Side-chain changes in a minibinder against an Ig-like domain

The starting design is an 89-residue minibinder with four helices, modelled against an Ig-like domain-containing protein from Archelosauria. The target sequence may represent one domain of that protein.

Target: MDHAAFLVAVLQVCRILANVEGRFVDSTIKLSEHMKLECIYPKKAVIIQTSWMKHNGSHKENVAVLHPIYGTHIEDKYRGRIYFENTSIEDQSLSFNKSTLEDVGLYFCSIVTYPDGVSEKVIEVIHPGKEISHHFF

Starting design: DIIFIIIIIIIIIINIIQQIQEEKIAKKLLTKGFKNADELEKELQKWAKSRDPRLREIGRALLQDPMFGRLLQRRRERERLERERERLE

Predicted structure:
């Protein structure tokens, strides 16, 4: 009996479940070339900074940051493949003009506001051949 | 019952004053900006030590965010290049 391998497997499942159980996925979309990951903060507050991150299987990796004064930074992996439409002050959505299968996964939009604090939106991008999974509440 | 009315009025006035202060902070963050990256970083350091928990959360969140750090570094580089260009003119 390999207790160490079993414990590692249980811990990995617990980590995955804790991430999902501790957080409601705000939307699920299928991967597409021109997909838009919607992140809208409709409340009256000052948006100070928005950060986009992606879960890479074990931890979050940085995708981009938007600052209304200091501008936008896009990580090299995404440069030329994503953009921000900036259609309104409330719209912090991330758009792909060229996506790949590696872009499947869980994305986090972290919005730093005053006075409401930090808000996080979670978007799941799934493979085009998969059924859209909804949270059961 | 006059006492309860006075307390309600005071609470309303405090809320109005706080909203005005929040709008001042929002305008500074959104519309005016800061002269340079050093000034912004110093202000955030003050916020991280503020008695106002809302400012503390923002100051600490931004100062600890490596992506914000990259934005500051890029801004400092631009500011340095602009100073070099002005010196050559």
């Amino acid at each position: 009996m390999d207790h160490a391998a079993f414990l590692v497997a249980v811990l990995q499942v617990c980590r995955i479940l804790a991430n999902v159980e501790g957080r409601f996925v705000d939307s699920t979309i299928k991967l597409s070339e021109h997909m838009k990951l919607e992140c809208i903060y409709p409340k009256k507050a000052v948006i100070i900074q928005t950060s986009w991150m992606k879960h890479n299987g074990s931890h979050k990796e940085n995708v981009a940051v938007l600052h209304p004064i200091y501008g936008t930074h896009i990580e090299d992996k995404y440069r030329g493949r994503i953009y921000f439409e900036n259609t309104s002050i409330e719209d912090q959505s991330l758009s792909f003009n060229k996506s790949t299968l590696e872009d499947v996964g869980l994305y986090f939009c972290s919005i730093v506001t005053y006075p409401d604090g930090v808000s996080e939106k979670v978007i799941e991008v799934i493979h085009p051949g998969k059924e859209i999974s909804h949270h059961f509440f | 019952d006059i006492i309860f009315i006075i307390i309600i009025i005071i609470i309303i006035i405090i809320n109005i004053i706080q909203q005005i202060q929040e709008e001042k902070i929002a305008k500074k963050l959104l519309t005016k900006g800061f002269k340079n990256a050093d000034e912004l970083e110093k202000e955030l350091q003050k916020w991280a030590k503020s008695r106002d928990p809302r400012l503390r959360e923002i100051g600490r969140a931004l100062l600890q965010d490596p992506m914000f750090g990259r934005l500051l570094q890029r801004r400092r580089e631009r500011e340095r290049l602009e100073r070099e260009r002005e010196r050559l003119e």

The binder sits across several target strands and their adjoining loops. Helices 1 and 3 lie against target Ile48, Tyr114 and Pro115, helix 2 reaches target Tyr70, and helix 4 runs along target Val65, His67, Tyr70 and His73. From the loop before helix 4, binder Asp65 hydrogen-bonds to target Gln49 and Ser51.

Every structure here, like every gain, loss or lack of effect, is estimated by computation rather than measured. Each trial changes the parent, meaning the best design so far, and is compared with it.

Trial 1. Binder Leu29, resting on target Ile48, changes to Tyr, and Glu57, hydrogen-bonded to the backbone of target Val118, changes to Arg. The variant is predicted to bind more weakly and is set aside. It cannot be placed reliably on the target. The larger ring may crowd Ile48, or Arg may fail to replace the backbone bond.

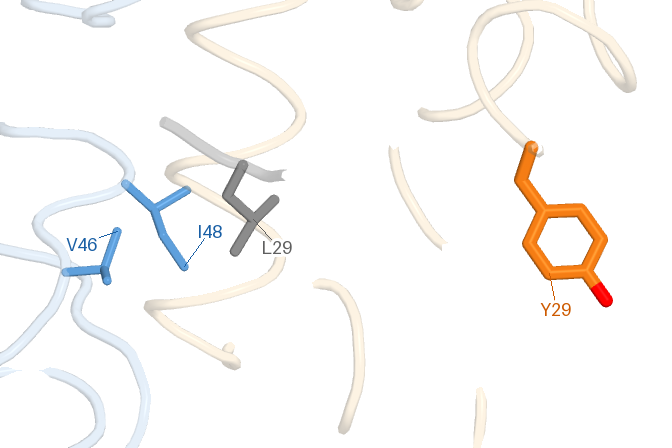
Leu29 to Tyr, overlaid on the parent's pose near target Val46 and Ile48, with the old side chain gray, the new one orange and target residues blue. The close-ups each come from a single predicted structure, whose polar contacts are dashed; only those that persist from model to model count as bonds in the text.

Trial 2. The binder changes are Asn36 to Phe, Arg54 to Tyr and Met67 to Lys. Asn36 makes a backbone hydrogen bond to target Tyr70, Arg54 touches target Pro115, and Met67 spans target Asn62, Ala64, Val65, His73 and Glu75. Weaker binding is predicted, so the parent stays. The variant's position is uncertain. Putting a charge on the partly nonpolar patch under Met67 is one possible cost.

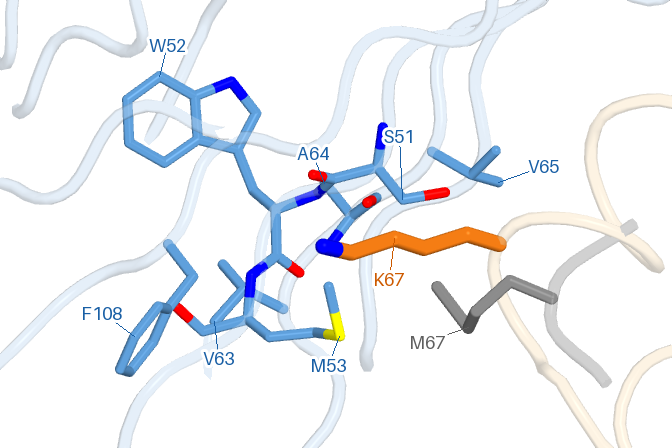
Met67 to Lys, overlaid on the parent's pose near target Val63, Ala64 and Val65.

Trial 3. Binder Leu55 and Ile58 both change to Phe, and Asp65 to Ala. Leu55 touches target Tyr114, Ile58 lies among target Ile48, Val112 and Tyr114, and Asp65 bonds to target Gln49 and Ser51. This combination is predicted to bind more weakly and is dropped. No dependable pose emerges. The rings may overfill the space beside Tyr114, while the Ala side chain cannot hydrogen-bond.

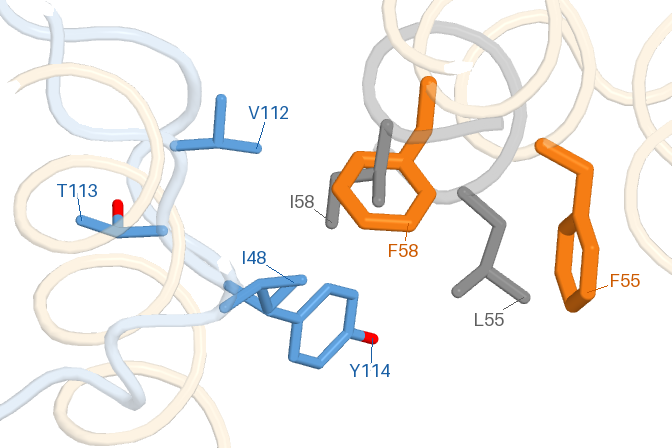
Ile58 to Phe and Leu55 to Phe, overlaid on the parent's pose near target Ile48, Val112 and Tyr114.

Trial 4. Binder Ala37, in helix 2, only grazes target Tyr70 and changes to Val. The design is predicted to bind much more tightly and becomes the parent. Val37 itself makes no lasting target contact. However, binder Leu71 moves from target His67 to Tyr70 and Gly71, and binder Arg70 gains target His73. The effect appears indirect, perhaps through firmer packing within the binder that reseats helix 4.

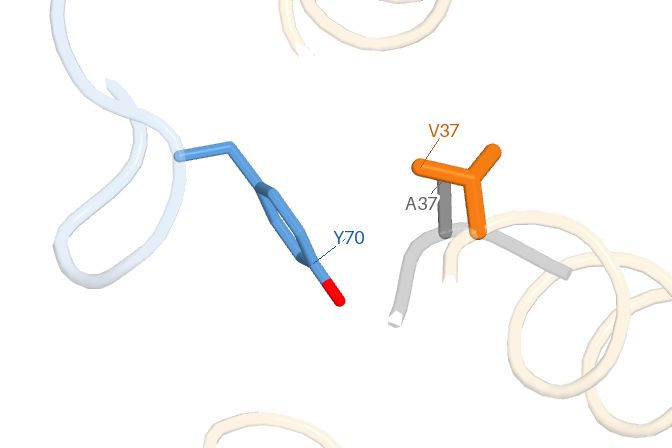
Ala37 to Val beside target Tyr70.

Trial 5. Binder Glu22 changes to Ile, Ile58 to Val and Arg70 to Glu. Glu22 lies on target Tyr114 and Pro115, Ile58 on target Ile48, Val112 and Tyr114, and Arg70 touches target His73 and forms a salt bridge with Glu75. The prediction is for much weaker binding, and the changes are discarded. No convincing complex forms. Glu70 would face a like charge and Val58 would fill less space, but their effects are not separated.

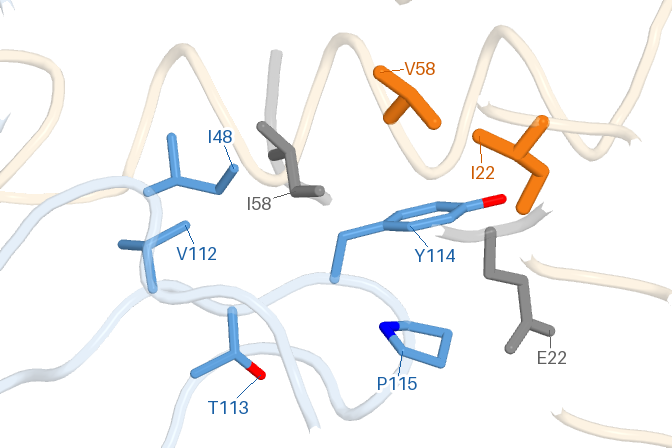
Ile58 to Val and Glu22 to Ile, overlaid on the parent's pose near target Ile48, Val112, Tyr114 and Pro115.

Trial 6. Binder Ala26 changes to Ile, Arg54 to Tyr and Ile58 to Val. All three touch target Tyr114; Ala26 also meets target Val46, Arg54 meets Pro115, and Ile58 meets Ile48 and Val112. The variant is predicted to bind much more weakly and is not kept. Its placement is unresolved. Reshaping several neighbours of one aromatic ring may spoil their joint fit.

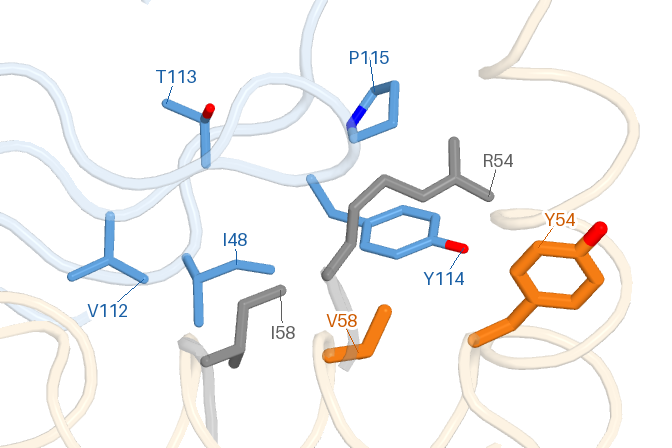
Ile58 to Val and Arg54 to Tyr, overlaid on the parent's pose near target Val112, Tyr114 and Pro115.

Trial 7. The changes are binder Glu23 to Tyr, Leu40 to Val and Asp65 to Leu. Glu23 contacts target Val46, Leu40 contacts target Tyr70, and Asp65 bonds to target Gln49 and Ser51. Much weaker binding is expected, leaving the parent in place. The model finds no reliable pose. Leu cannot supply the hydrogen bonds of Asp, and the shorter Val may fall short of Tyr70.

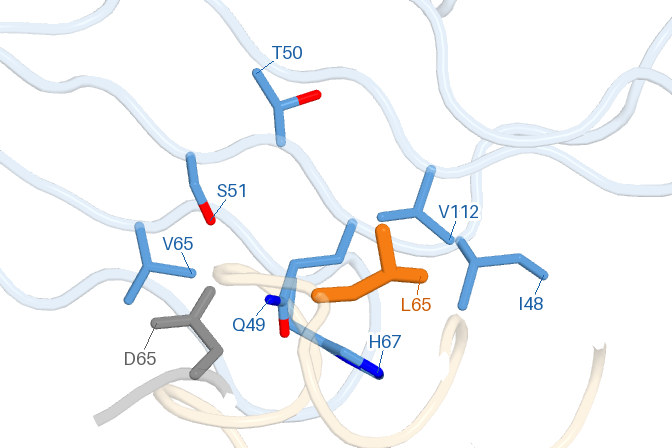
Asp65 to Leu, overlaid on the parent's pose near target Gln49 and Ser51.

Trial 8. Binder Ile25 changes to Lys, Ala26 to Val and Arg70 to Glu. Ile25 lies against target Tyr114, Ala26 against target Val46 and Tyr114, and Arg70 against target His73 while pairing with Glu75. This set is predicted to bind much more weakly and is abandoned. Its pose is uncertain. Repulsion from Glu75 is again plausible, as is poorer nonpolar packing against Tyr114.

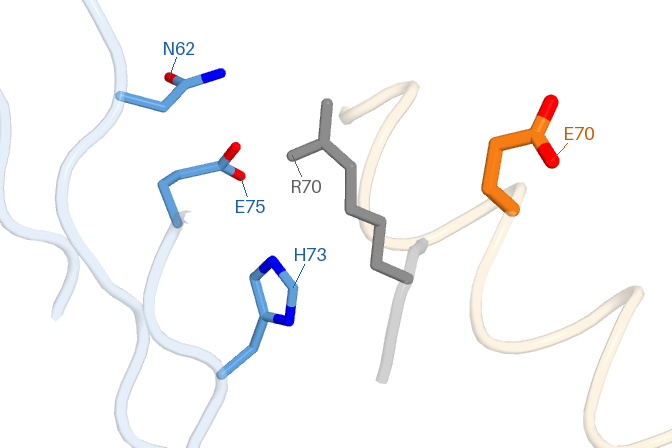
Arg70 to Glu, overlaid on the parent's pose near target Asn62, His73 and Glu75.

Trial 9. Binder Glu22, which contacts target Tyr114 and Pro115, changes to Ile alone. Binding is predicted to be much weaker, and the parent is retained. Without a trustworthy pose, contacts cannot explain the loss. In this parent the change is costly by itself, so it could account for the result of trial 5.

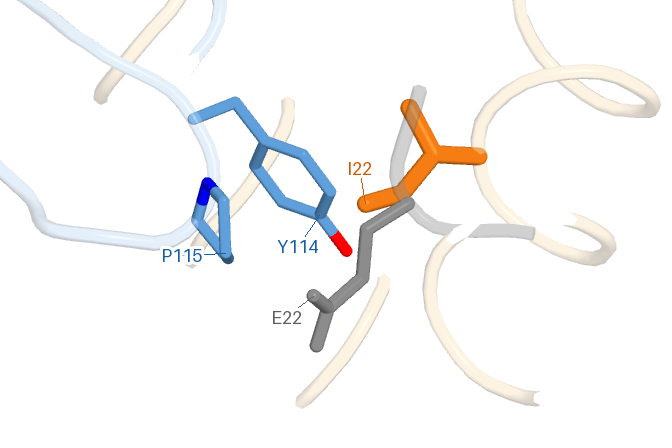
Glu22 to Ile, overlaid on the parent's pose near target Tyr114 and Pro115.

Trial 10. Binder Leu30, in helix 1 against target Ile48, changes to Tyr. The variant is predicted to bind more weakly and goes no further. Tyr30 lies on target Val46 and Pro68 instead. The rigid ring probably fits less well beside Ile48 than the compact Leu does.

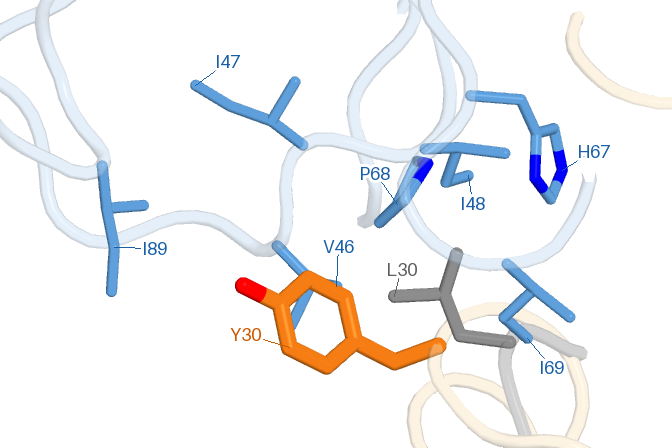
Leu30 to Tyr near target Val46, Ile48 and Pro68.

Trial 11. Binder Asp65, hydrogen-bonded to target Gln49 and Ser51, changes to Leu alone. The result is much weaker predicted binding, so Asp stays. The complex is no longer well defined. Leu is similar in size but nonpolar, which suggests that this spot needs a hydrogen-bonding partner; Asp may also stabilize the start of helix 4.

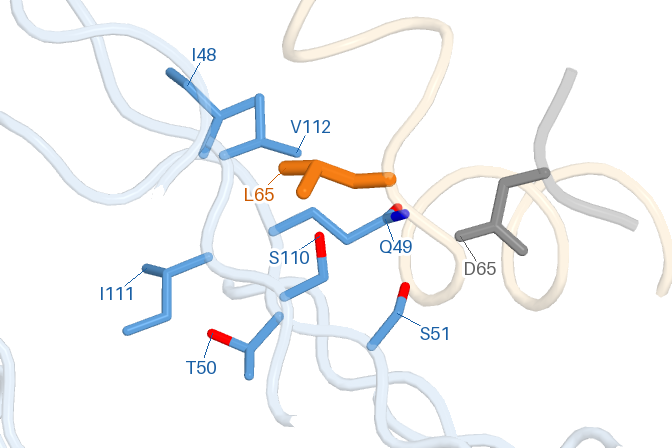
Asp65 to Leu, overlaid on the parent's pose near target Gln49, Thr50 and Ser51.

Trial 12. Binder Leu30, on target Ile48, changes to Arg, while Leu40 and Leu72, both on target Tyr70, change to Ile and Phe respectively. The design is predicted to bind more weakly, and the parent stands. Arg30 moves to target Val46, Ile40 loses Tyr70, and Phe72 keeps it. Binder Phe34 gains Tyr70, and binder Leu29 and Asp52 gain target Tyr114, but these apparently do not offset the losses. As in trial 10, position 30 leaves Ile48.

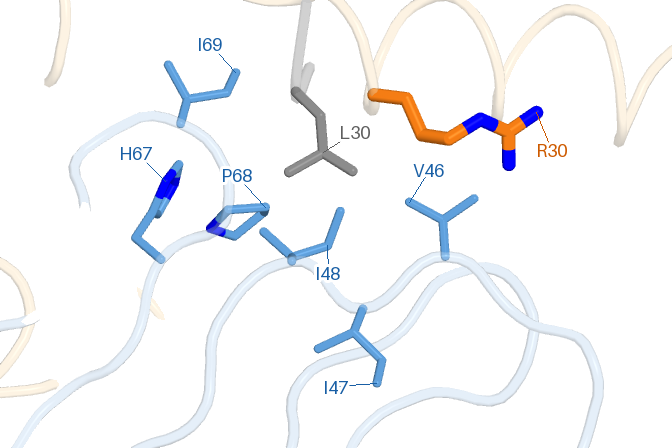
Leu30 to Arg near target Val46, Ile48 and Pro68.

Trial 13. Binder Leu29, now without a lasting target contact, changes to Lys. Arg70, touching target His73 and paired with target Glu75, changes to Ala. The variant is predicted to bind more tightly and becomes the parent. Lys29 stays clear of the target, and Ala70 keeps His73. The salt bridge disappears, as do the links from binder Glu57, Ile58 and Asp65 to target Val118, Val112 and Ser51 respectively. Contacts do not explain the gain, though the salt bridge appears dispensable.

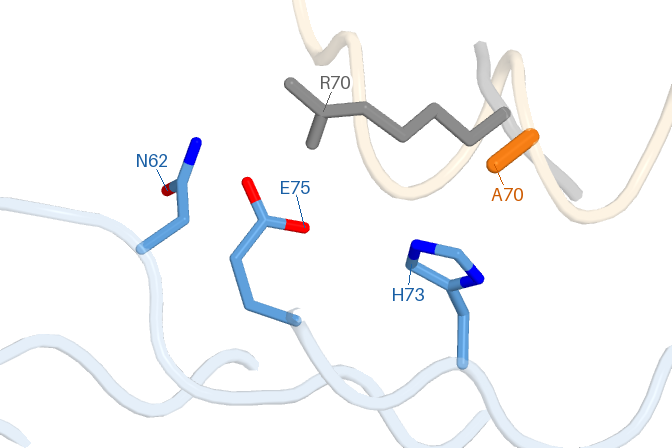
Arg70 to Ala near target Asn62, His73 and Glu75.

Trial 14. Binder Phe68, lying on target Gln49 and His67, changes to His. Weaker binding is predicted, and the change is not adopted here. His68 touches and hydrogen-bonds to Gln49 but loses His67. The links to target Val118, Val112 and Ser51 return, while binder Leu71 leaves target Tyr70. The new bond may not repay the packing lost with the larger, less polar ring.

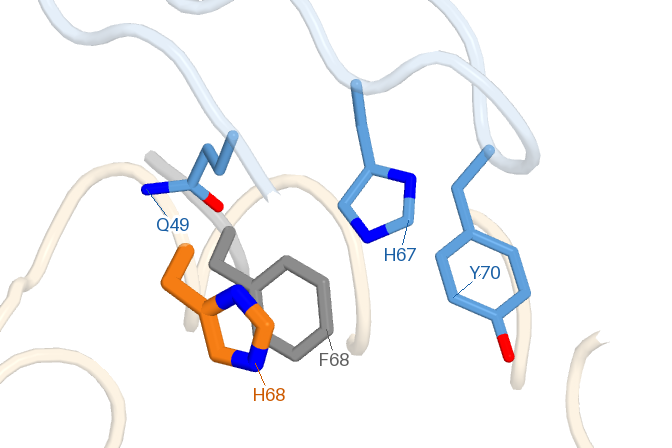
Phe68 to His near target Gln49, His67 and Tyr70.

Trial 15. Binder Glu22 changes to Ile, Leu40 to Tyr and Phe68 to His. In this parent Glu22 has no persistent target contact, Leu40 touches target Tyr70, and Phe68 touches target Gln49 and His67. Together they are predicted to bind much more tightly, and all three carry forward. Tyr40 keeps Tyr70 and hydrogen-bonds to His67, His68 rests on Gln49, and Ile22 just brushes target Tyr114. Binder Leu30, Val37 and Trp47 gain target Val46, Tyr70 and Ile48 respectively, although binder Ile58 leaves Ile48. Ile22 and His68 were each unfavorable alone in earlier trials. Tyr40 may take over His67 as the smaller His68 makes room, but no variant isolates its contribution.

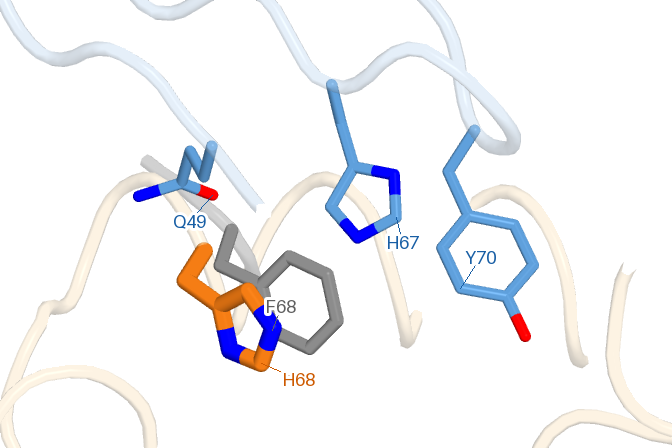
Phe68 to His, one of this trial's changes, near target Gln49, His67 and Tyr70.

Trial 16. Binder Met67, covering target Asn62, Ala64, Val65 and His73, changes to Ala, and Arg75, lying along target Tyr70, changes to Gln. The pair is predicted to bind much more weakly and is rejected. The binder has no settled position. Both side chains shorten, probably stripping packing from helix 4, though neither is tested alone.

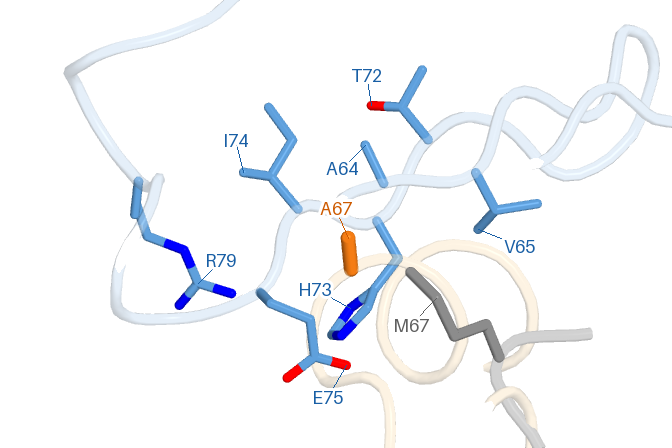
Met67 to Ala, overlaid on the parent's pose near target Ala64, Val65 and His73.

Trial 17. Binder Pro66, at the start of helix 4 and only skimming target Asn62, changes to His. Predicted binding is much weaker, so Pro remains. His66 makes no lasting target contact. Binder Trp47 leaves target Ile48 and Tyr114, and Glu57 loses its bond to target Val118, while binder Asp52 and Arg54 gain Tyr114 and Ile58 regains Ile48. Proline's rigidity may hold this junction in shape and so position distant contacts.

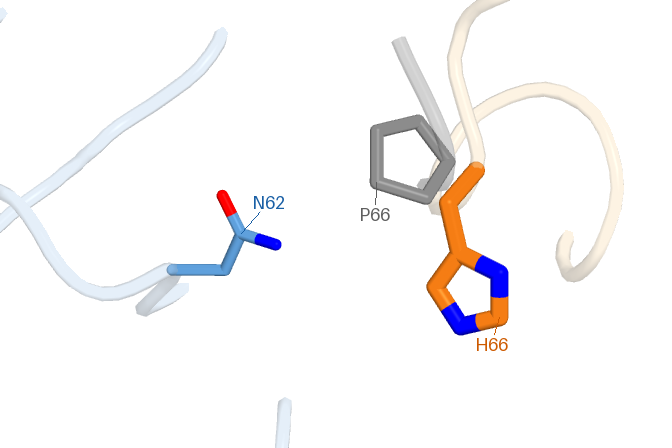
Pro66 to His beside target Asn62.

Trial 18. Binder Glu23 changes to Ala and Ala26 to Ile; both touch target Tyr114. The variant is predicted to bind about as tightly as the parent, which is kept. Both new residues still touch Tyr114, and binder Ile22 joins them as Lys27 leaves. Binder Leu30 shifts from target Val46 and Tyr114 to Pro68 and Ile69. Helix 1 seems to trade contacts without net benefit.

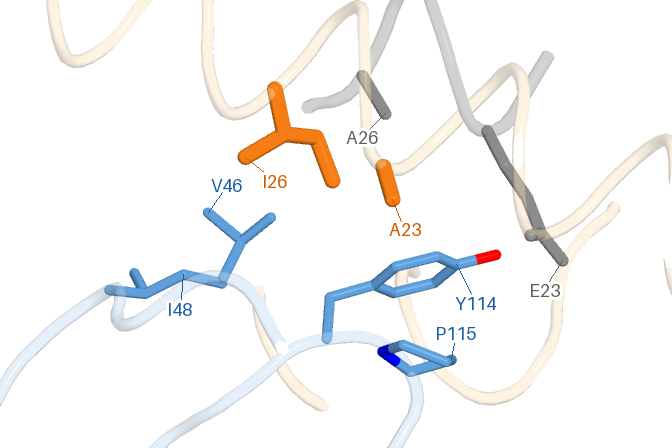
Ala26 to Ile and Glu23 to Ala near target Val46, Ile48, Tyr114 and Pro115.

The best design overall comes from trial 15. It carries Glu22 to Ile, Leu29 to Lys, Ala37 to Val, Leu40 to Tyr, Arg70 to Ala and Phe68 to His. It is predicted to bind much more tightly than the starting design, with a confidently modelled interface.

Final design: DIIFIIIIIIIIIINIIQQIQIEKIAKKKLTKGFKNVDEYEKELQKWAKSRDPRLREIGRALLQDPMHGALLQRRRERERLERERERLE

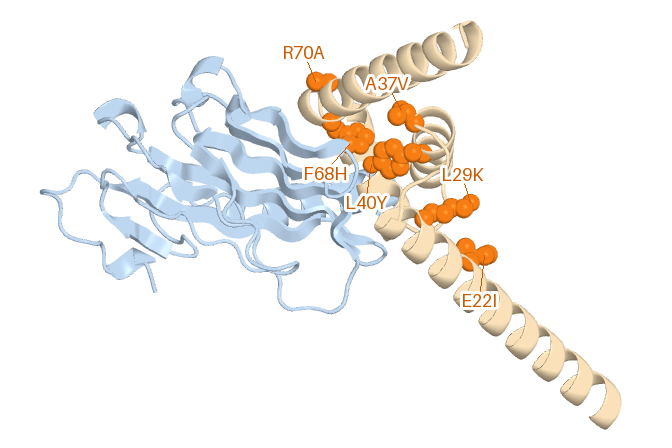
The whole final complex, with the target pale blue, the binder pale orange and side chains that differ from the start as orange spheres.

The predictions favor a binder that covers two largely nonpolar regions of this target. Around target Val46, Ile48, Val112 and Tyr114, they favor the aliphatic binder residues Leu30, Leu55, Ile58 and Leu62, supported by Trp47. Around target Val65, His67, Tyr70 and His73, they favor Val37, long side chains such as Met67, Leu71, Leu72 and Arg75, and Tyr40, which both packs and hydrogen-bonds. His68 is favored only in the combination that includes Tyr40 and Ile22. Binder Asp65 supplies polar anchoring to target Gln49 and Ser51, Glu57 and Arg74 bond to the target's backbone, and Pro66 appears to preserve the binder's shape.

The predictions argue against Leu at binder position 65, His at 66 and Tyr at 30. With less certainty, because the changes came in groups, they disfavor replacing Ile58 or Met67 and placing an acidic residue at binder position 70, opposite target Glu75, where a small neutral side chain suffices.